Student: Here is the target, a bacterial DUF3791 domain-containing protein: MAEEMISKERIDYTIDLLITMAVEEIAEDTGKSPKEILPEFYSSKTGKALYDEQTRLWCNGPSYIAELYMDELSKRKI

And here is the starting antibody Fv: VH: QVQLQQPGAELVQPGTSVRLSCKASGYISTDGLIHWVKQRPGQGLEWIGEIILYIDLTNYNEKFKTKATLTVDKSSSTAYMQLSSLTSEDSAVYYCTRQERVGKGPKYWGQGTLVTVSA VL: DIQMTQSPASLSASVGETVTITCRASGNIYDLLAWYQQKQGKSPQLLVYNADELADGVPSRFSGSESGTQYSLKINSLQPEDFGSYYCQHLYGLRLTFGSGTKLELK

Predicted complex (target, then binder):
């Protein structure tokens, strides 16, 4: 079983997929729609870190990314 | 909890290839990274490359891109590194290590495989 | 690629002394740096990750710190079992470079 080598295109695809999957998990957990969550996720510290390929956060699965985002939110006022 | 098992030694001839194994025991995960590291006798550590398990992609140090090929068999929890066109410069100990996620360090290390390329 | 300049290459010290080993990154690595200990004939062991986070089971006499792109591993009250080699590694971007190593020898 040969593993595909990384490329900029593959990393960009992976980041886009992970955003989608993490937002869907967040939507399920919060009861909000993905459309409501996506802009807020994109502008969050977690979203910005995921979008920056140099952080390597895109090497992790979507459940961990969703967890990081929910932890970020928990530090906000009610 | 994770143990990485590597063969202790491989004696090989110049110009041939060798495939080194790294078998994970205990907890099985579809996430994380497996890195490979080279250490020549009396020398420092060199990072060879990694397998990113969640997305099944490999990333290599450019120095090793044509020397090493990284694969994984998830059903047997075994990572492999093939070294090609062996020379005496490939004589070294080769470690595998597991990083459970980005945000943690590579915590679990195999004991290493001593590869000796005979003259 | 970001290079790691590790110093000193070797260091002799007595039991009970405090020693510091440094790595300087040639560019910003955002504190994504690990420290390893390698005893002779053994695999490396993770001591510190993220520059200052102690790995589980590592004695508290080890600590990591950072100032800009310079990173330090400090060993307080050196013990006989601390003798060996030490390496830093950055975990930033796509090339995960090790420092050249420091051999710590008991005087």
């Amino acid at each position: 079983m040969a593993e595909e080598m990384i490329s900029k295109e593959r990393i960009d695809y992976t980041i886009d997929l992970l955003i989608t999957m993490a937002v869907e998990e967040i939507a399920e957990d919060t009861g909000k729609s993905p459309k409501e969550i996506l802009p807020e996720f994109y502008s969050s510290k977690t979203g910005k870190a995921l979008y920056d390929e140099q952080t390597r956060l895109w090497c992790n699965g979507p459940s961990y990314i969703a967890e990081l985002y929910m932890d970020e939110l928990s530090k906000r006022k009610i | 909890q994770v143990q990485l098992q590597q063969p202790g030694a491989e004696l090989v001839q110049p110009g041939t290839s060798v495939r080194l194994s790294c078998k994970a025991s205990g907890y099985i995960s579809t996430d994380g990274l497996i890195h490979w590291v080279k250490q020549r006798p009396g020398q420092g550590l060199e990072w060879i490359g990694e397998i990113i398990l969640y997305i099944d992609l490999t990333n290599y140090n450019e120095k090793f891109k044509t020397k090493a090929t990284l694969t994984v068999d998830k059903s047997s929890s075994t990572a492999y590194m093939q070294l090609s066109s062996l020379t005496s410069e490939d004589s070294a100990v080769y470690y595998c290590t597991r990083q459970e996620r980005v945000g943690k360090g590579p915590k679990y290390w195999g004991q290493g495989t001593l590869v000796t390329v005979s003259a | 690629d970001i290079q790691m300049t590790q110093s000193p290459a070797s260091l002799s010290a007595s039991v009970g002394e405090t020693v510091t080993i440094t790595c300087r990154a040639s560019g910003n690595i955002y504190d994504l740096l690990a420290w390893y200990q390698q005893k002779q004939g053994k695999s490396p062991q993770l001591l510190v990750y993220n520059a200052d986070e102690l790995a589980d089971g590592v004695p508290s006499r080890f600590s990591g710190s950072e100032s800009g792109t310079q990173y330090s591993l400090k060993i307080n009250s050196l013990q006989p079992e601390d003798f060996g080699s030490y390496y830093c590694q950055h975990l930033y971007g796509l090339r995960l470079t090790f420092g050249s190593g420091t051999k710590l020898e008991l005087k």

Where do they meet?

Tutor: Every structure and outcome here is a computational prediction, and none comes from an assay. I mark heavy-chain residues H: and light-chain residues L:, leaving target residues unprefixed. Numbering is sequential along each chain, not by an antibody scheme.

CDR-H2 runs alongside the target's N-terminal loop, where H:T58 makes backbone hydrogen bonds with E4 and I6, flanked by H:L57 and H:N59. H:I52, H:I55 and H:L33 cover a helical patch around W58 and C59. CDR-H3 reaches R56, C59, N60 and Y64, while CDR-L3 meets Q54, R56 and a hydrophobic surface including I11 and W58. H:E50 forms a salt bridge with R56.

Student: What does H:R101M do in CDR-H3?

Tutor: It ranks worse than the starting design. Methionine lies against Y64 as arginine does, and L:Y92 gains contact with T55. Since the Y64 contact survives, the missing positive charge may be the cost against this acidic target.

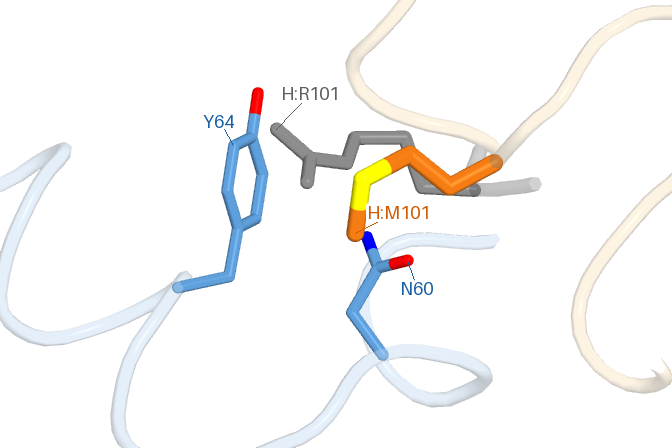
H:R101M is shown with the old side chain in gray, the new one in orange, and target residues N60 and Y64 in blue. Each close-up shows one of several predicted models, with close polar atoms joined by dashes; the text counts only contacts that most of the models share.

Student: And L:G93H in CDR-L3?

Tutor: That is a large predicted loss. The glycine backbone hydrogen-bonds to Q54 and R56, whereas histidine only rests against Q54. The binder shifts, separating H:L33 from C59 and H:I52 from W58. Glycine's lack of a side chain probably permits the close backbone approach.

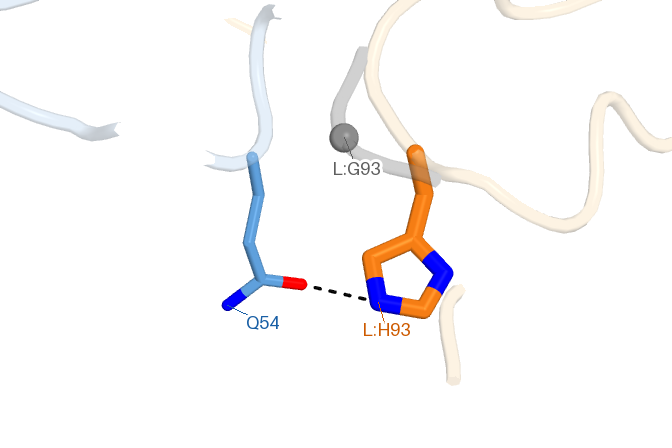
L:G93H is shown near target Q54, with the old binder laid onto the new pose.

Student: How does H:L57V fare in CDR-H2?

Tutor: It is computed to be strongly unfavorable. Leucine contacts E4, I6 and R10, but valine only grazes E3. The pose moves, giving up contacts at W58, C59 and G61. Valine is shorter and branches nearer the backbone, so it may be unable to fill the same space.

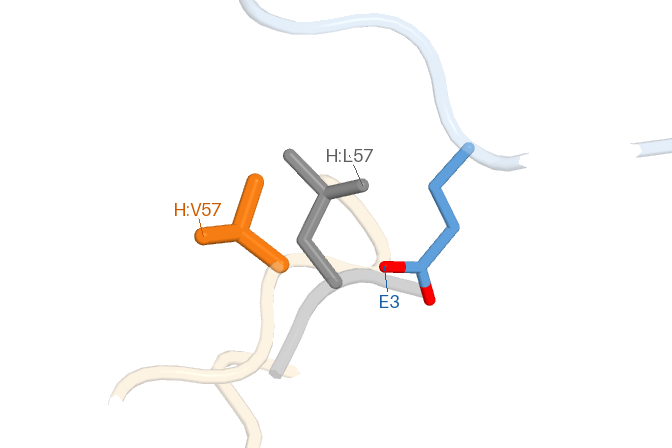
H:L57V is shown near target E3, with the old binder overlaid on the new pose.

Student: What about H:I52L in the same loop?

Tutor: It ranks far worse. Isoleucine sits against W58 and C59, while leucine just brushes R56 and C59. As the binder moves, H:Y54 also leaves G61 and P62. The two side chains are isomers, which suggests that this patch is sensitive to branching as well as hydrophobicity.

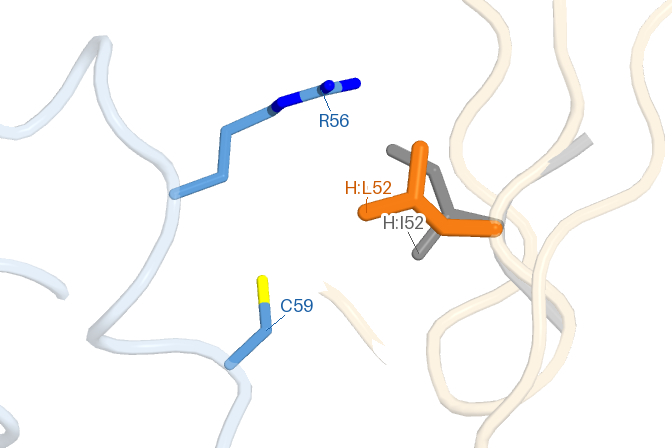
H:I52L is shown with target R56 and C59, the old binder superimposed on the new pose.

Student: What happens with L:R95Q in CDR-L3?

Tutor: The predicted effect is positive, and this variant becomes the current lead. Neither arginine nor glutamine touches the target consistently. The mutation removes a positive charge, but the contacts do not explain the gain.

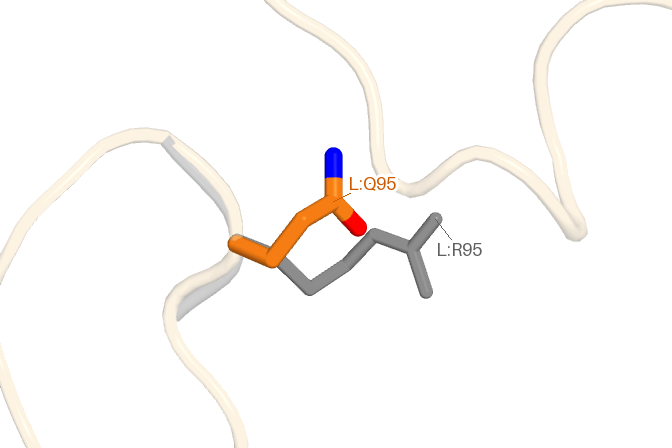
L:R95Q is shown with no target residue close enough to draw.

Student: With that carried forward, what does H:L57R do?

Tutor: It ranks worse than the current lead. Leucine's contacts with E4 and R10 give way to glancing ones with M5 and I6, and the shifted pose takes H:I52 off W58 and C59. With both a shorter hydrophobic residue and a longer charged one disfavored, leucine's particular shape seems to matter.

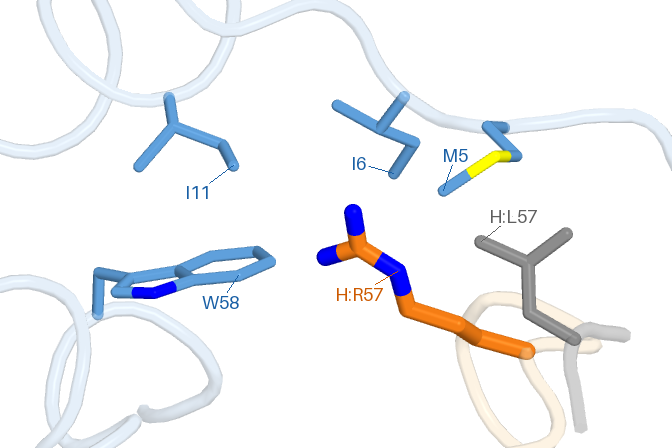
H:L57R is shown with target M5, I6, I11 and W58, the old binder laid onto the new pose.

Student: And H:G103S in CDR-H3?

Tutor: The predicted effect is neutral, so it is not kept. Glycine has no stable contact, whereas serine hydrogen-bonds to Y64. H:D31 also gains hydrogen bonds to N60 and the G61 backbone, but L:L94 loses I11. New hydrogen bonds often just replace bonds to water, which may limit their value here.

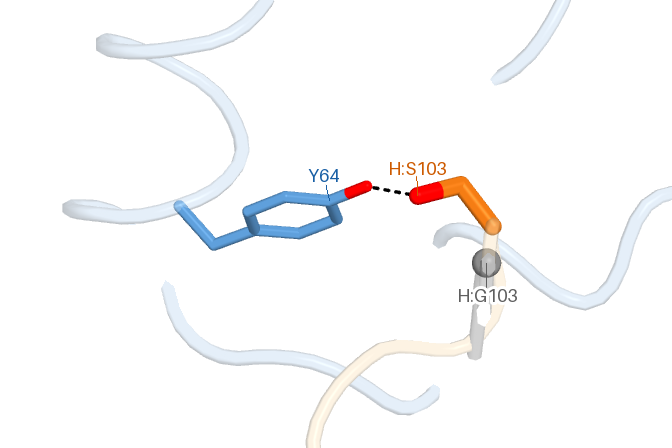
H:G103S is shown beside target Y64.

Student: How about its neighbor, with H:V102W?

Tutor: That is computed to be unfavorable. Valine contacts R56 and C59, and its backbone bonds to N60. Tryptophan retains R56 and N60 and extends to T55, L57, Y64 and L68, while H:R101 gains a salt bridge with E67. However, the new residue misses C59, and L:L94 leaves I11. Those losses may outweigh the broader coverage.

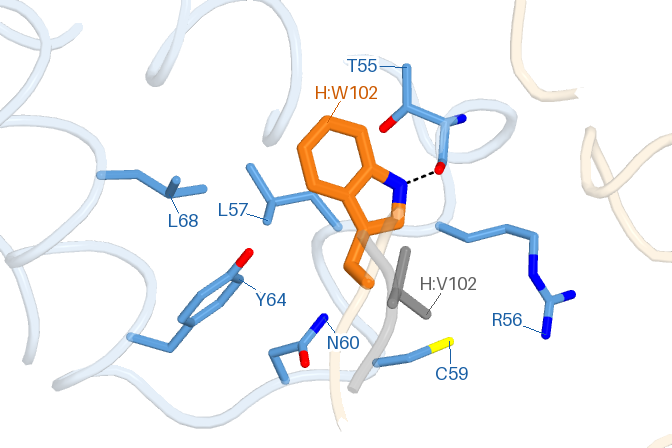
H:V102W is shown among target T55, R56, L57, C59, N60, Y64 and L68.

Student: Back in CDR-H2, what comes of H:T58D?

Tutor: A large predicted loss. Threonine pairs backbone to backbone with E4 and I6, but aspartate holds no lasting contact. The pose changes, and neighboring residues lose E4, M5 and I6. A plausible cause is repulsion between the new carboxylate and the acidic E3 and E4, so even backbone bonds can depend on the side chain.

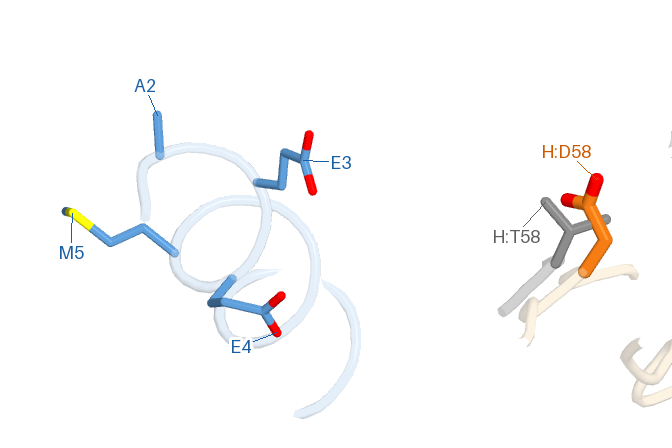
H:T58D is shown with target A2, E3, E4 and M5.

Student: What does H:V102I do?

Tutor: Its predicted effect is negative. Isoleucine preserves the R56 contact and the N60 bond but trades C59 for L57. The binder repositions, and H:L33 and H:I52 also leave C59. Both larger replacements for H:V102 miss C59, suggesting that valine's compact size suits this spot.

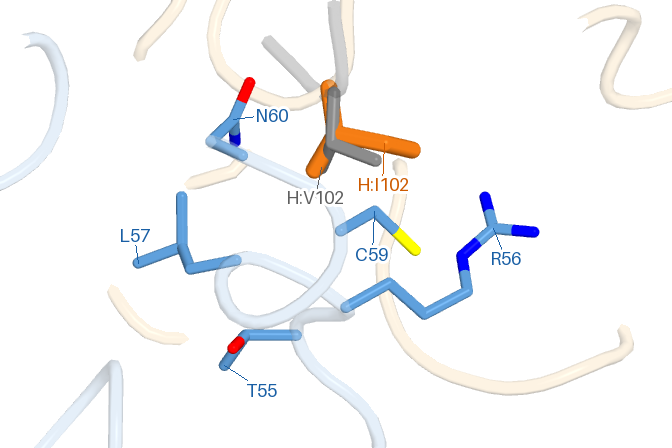
H:V102I is shown with target T55, R56, L57, C59 and N60.

Student: And H:R101Y?

Tutor: It ranks far worse than the current lead. Tyrosine still lies against Y64, but L:L94 loses I11 and W58. An aromatic ring apparently cannot replace the flexible, charged arginine, though the contacts do not show why the light chain is affected.

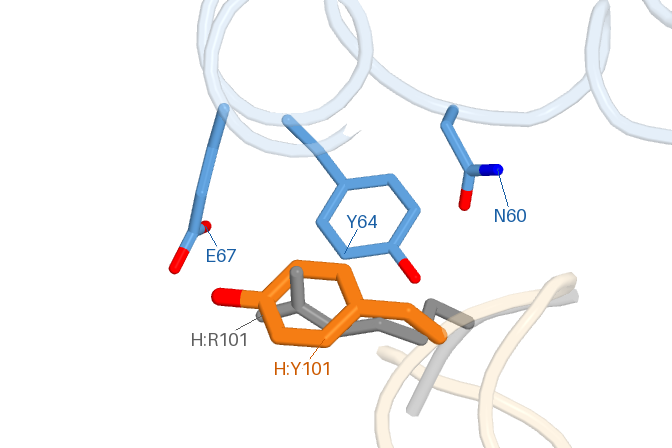
H:R101Y is shown near target N60, Y64 and E67.

Student: What about H:N59I in CDR-H2?

Tutor: The predicted effect is strongly negative. Asparagine rests against I6, while isoleucine finds no steady partner despite being more hydrophobic. H:T58 loses its hydrogen bonds to E4, and H:L57 leaves E4 while gaining W58. The branched side chain may disturb how this stretch aligns with the target's N-terminal loop.

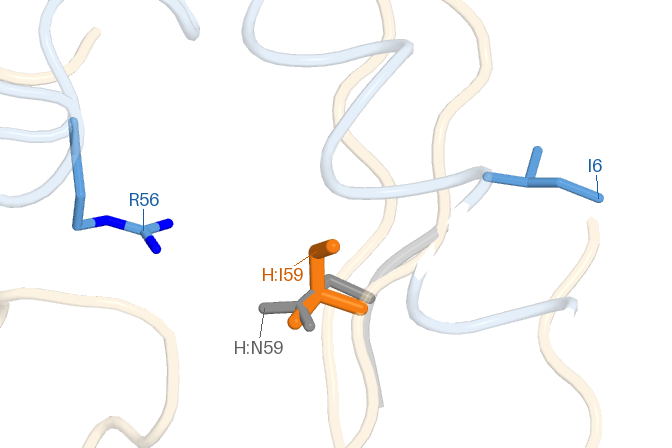
H:N59I is shown with target I6 and R56.

Student: How does H:R101L compare with the current lead?

Tutor: It is computed to be strongly unfavorable. Leucine keeps the Y64 contact, but the binder shifts and sheds contacts at W58, C59 and G61. Methionine, tyrosine and leucine all reach Y64, and all rank below arginine. I infer that its charge or polar tip matters, perhaps through attraction to nearby E67, although the current lead shows no salt bridge there.

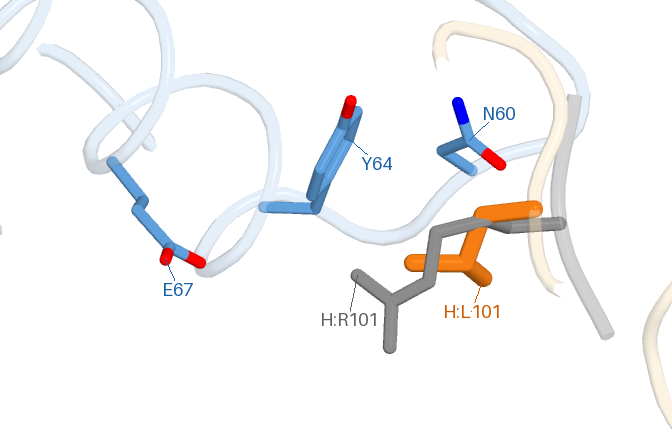
H:R101L is shown beside target N60, Y64 and E67.

Student: What does L:Y30L do in CDR-L1?

Tutor: It gives a predicted gain and joins L:R95Q in the current lead. Tyrosine has no consistent target contact, whereas leucine lightly touches D52 and T55, and L:L32 now settles against T55. The smaller side chain may let this loop sit closer to the edge of the site.

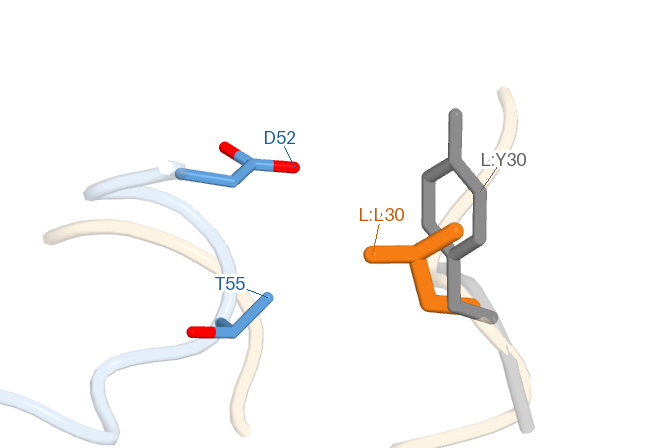
L:Y30L is shown with target D52 and T55.

Student: And L:L91F in CDR-L3?

Tutor: It ranks about the same, so leucine stays. Leucine skims R56, phenylalanine skims both Q54 and R56, and H:L57 picks up I6. The ring appears to be tolerated without engaging the target enough to help.

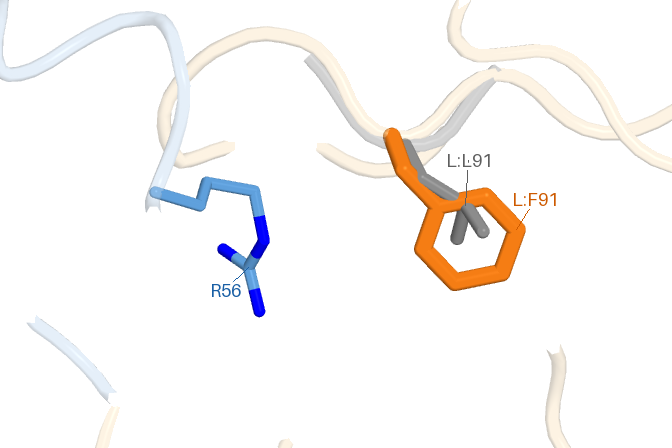
L:L91F is shown beside target R56.

Student: Which design comes out best overall?

Tutor: The variant carrying L:Y30L/L:R95Q. It ranks far better than the start, and its interface is predicted with confidence. Its sequence is: VH: QVQLQQPGAELVQPGTSVRLSCKASGYISTDGLIHWVKQRPGQGLEWIGEIILYIDLTNYNEKFKTKATLTVDKSSSTAYMQLSSLTSEDSAVYYCTRQERVGKGPKYWGQGTLVTVSA VL: DIQMTQSPASLSASVGETVTITCRASGNILDLLAWYQQKQGKSPQLLVYNADELADGVPSRFSGSESGTQYSLKINSLQPEDFGSYYCQHLYGLQLTFGSGTKLELK

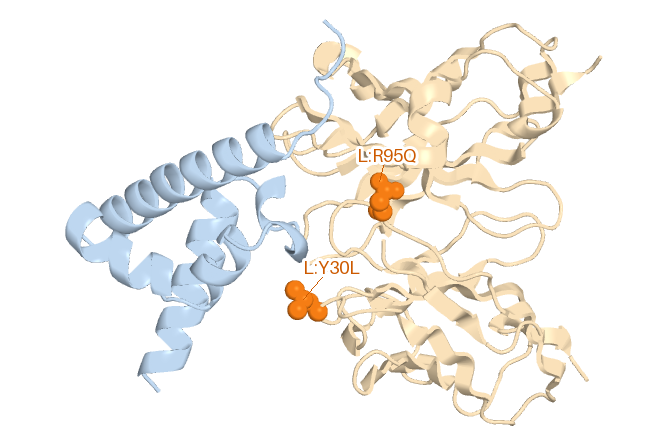
The final complex is shown with the target in pale blue, the binder in pale orange, and the side chains of L:Y30L/L:R95Q as orange spheres.

Student: So what does this target want from a binder?

Tutor: The predictions favor a CDR-H2 aligned with the N-terminal loop, with leucine at H:57, threonine at H:58 and asparagine at H:59. Around W58 and C59, they favor closely fitted hydrophobic side chains, particularly isoleucine at H:52 and valine at H:102. They also prefer arginine at H:101 near Y64, and glycine at L:93 for backbone bonds to Q54 and R56. The H:E50 salt bridge and the hydrophobic contacts of L:L94 persist in the best design, though no variant tests them directly.

The predicted gains lie outside that core, with neutral glutamine at L:95 and leucine at L:30. The predictions argue against an acidic residue facing E3 and E4, extra bulk at L:93 or H:102, uncharged hydrophobic replacements at H:101, and even conservative changes of shape at H:52 and H:57.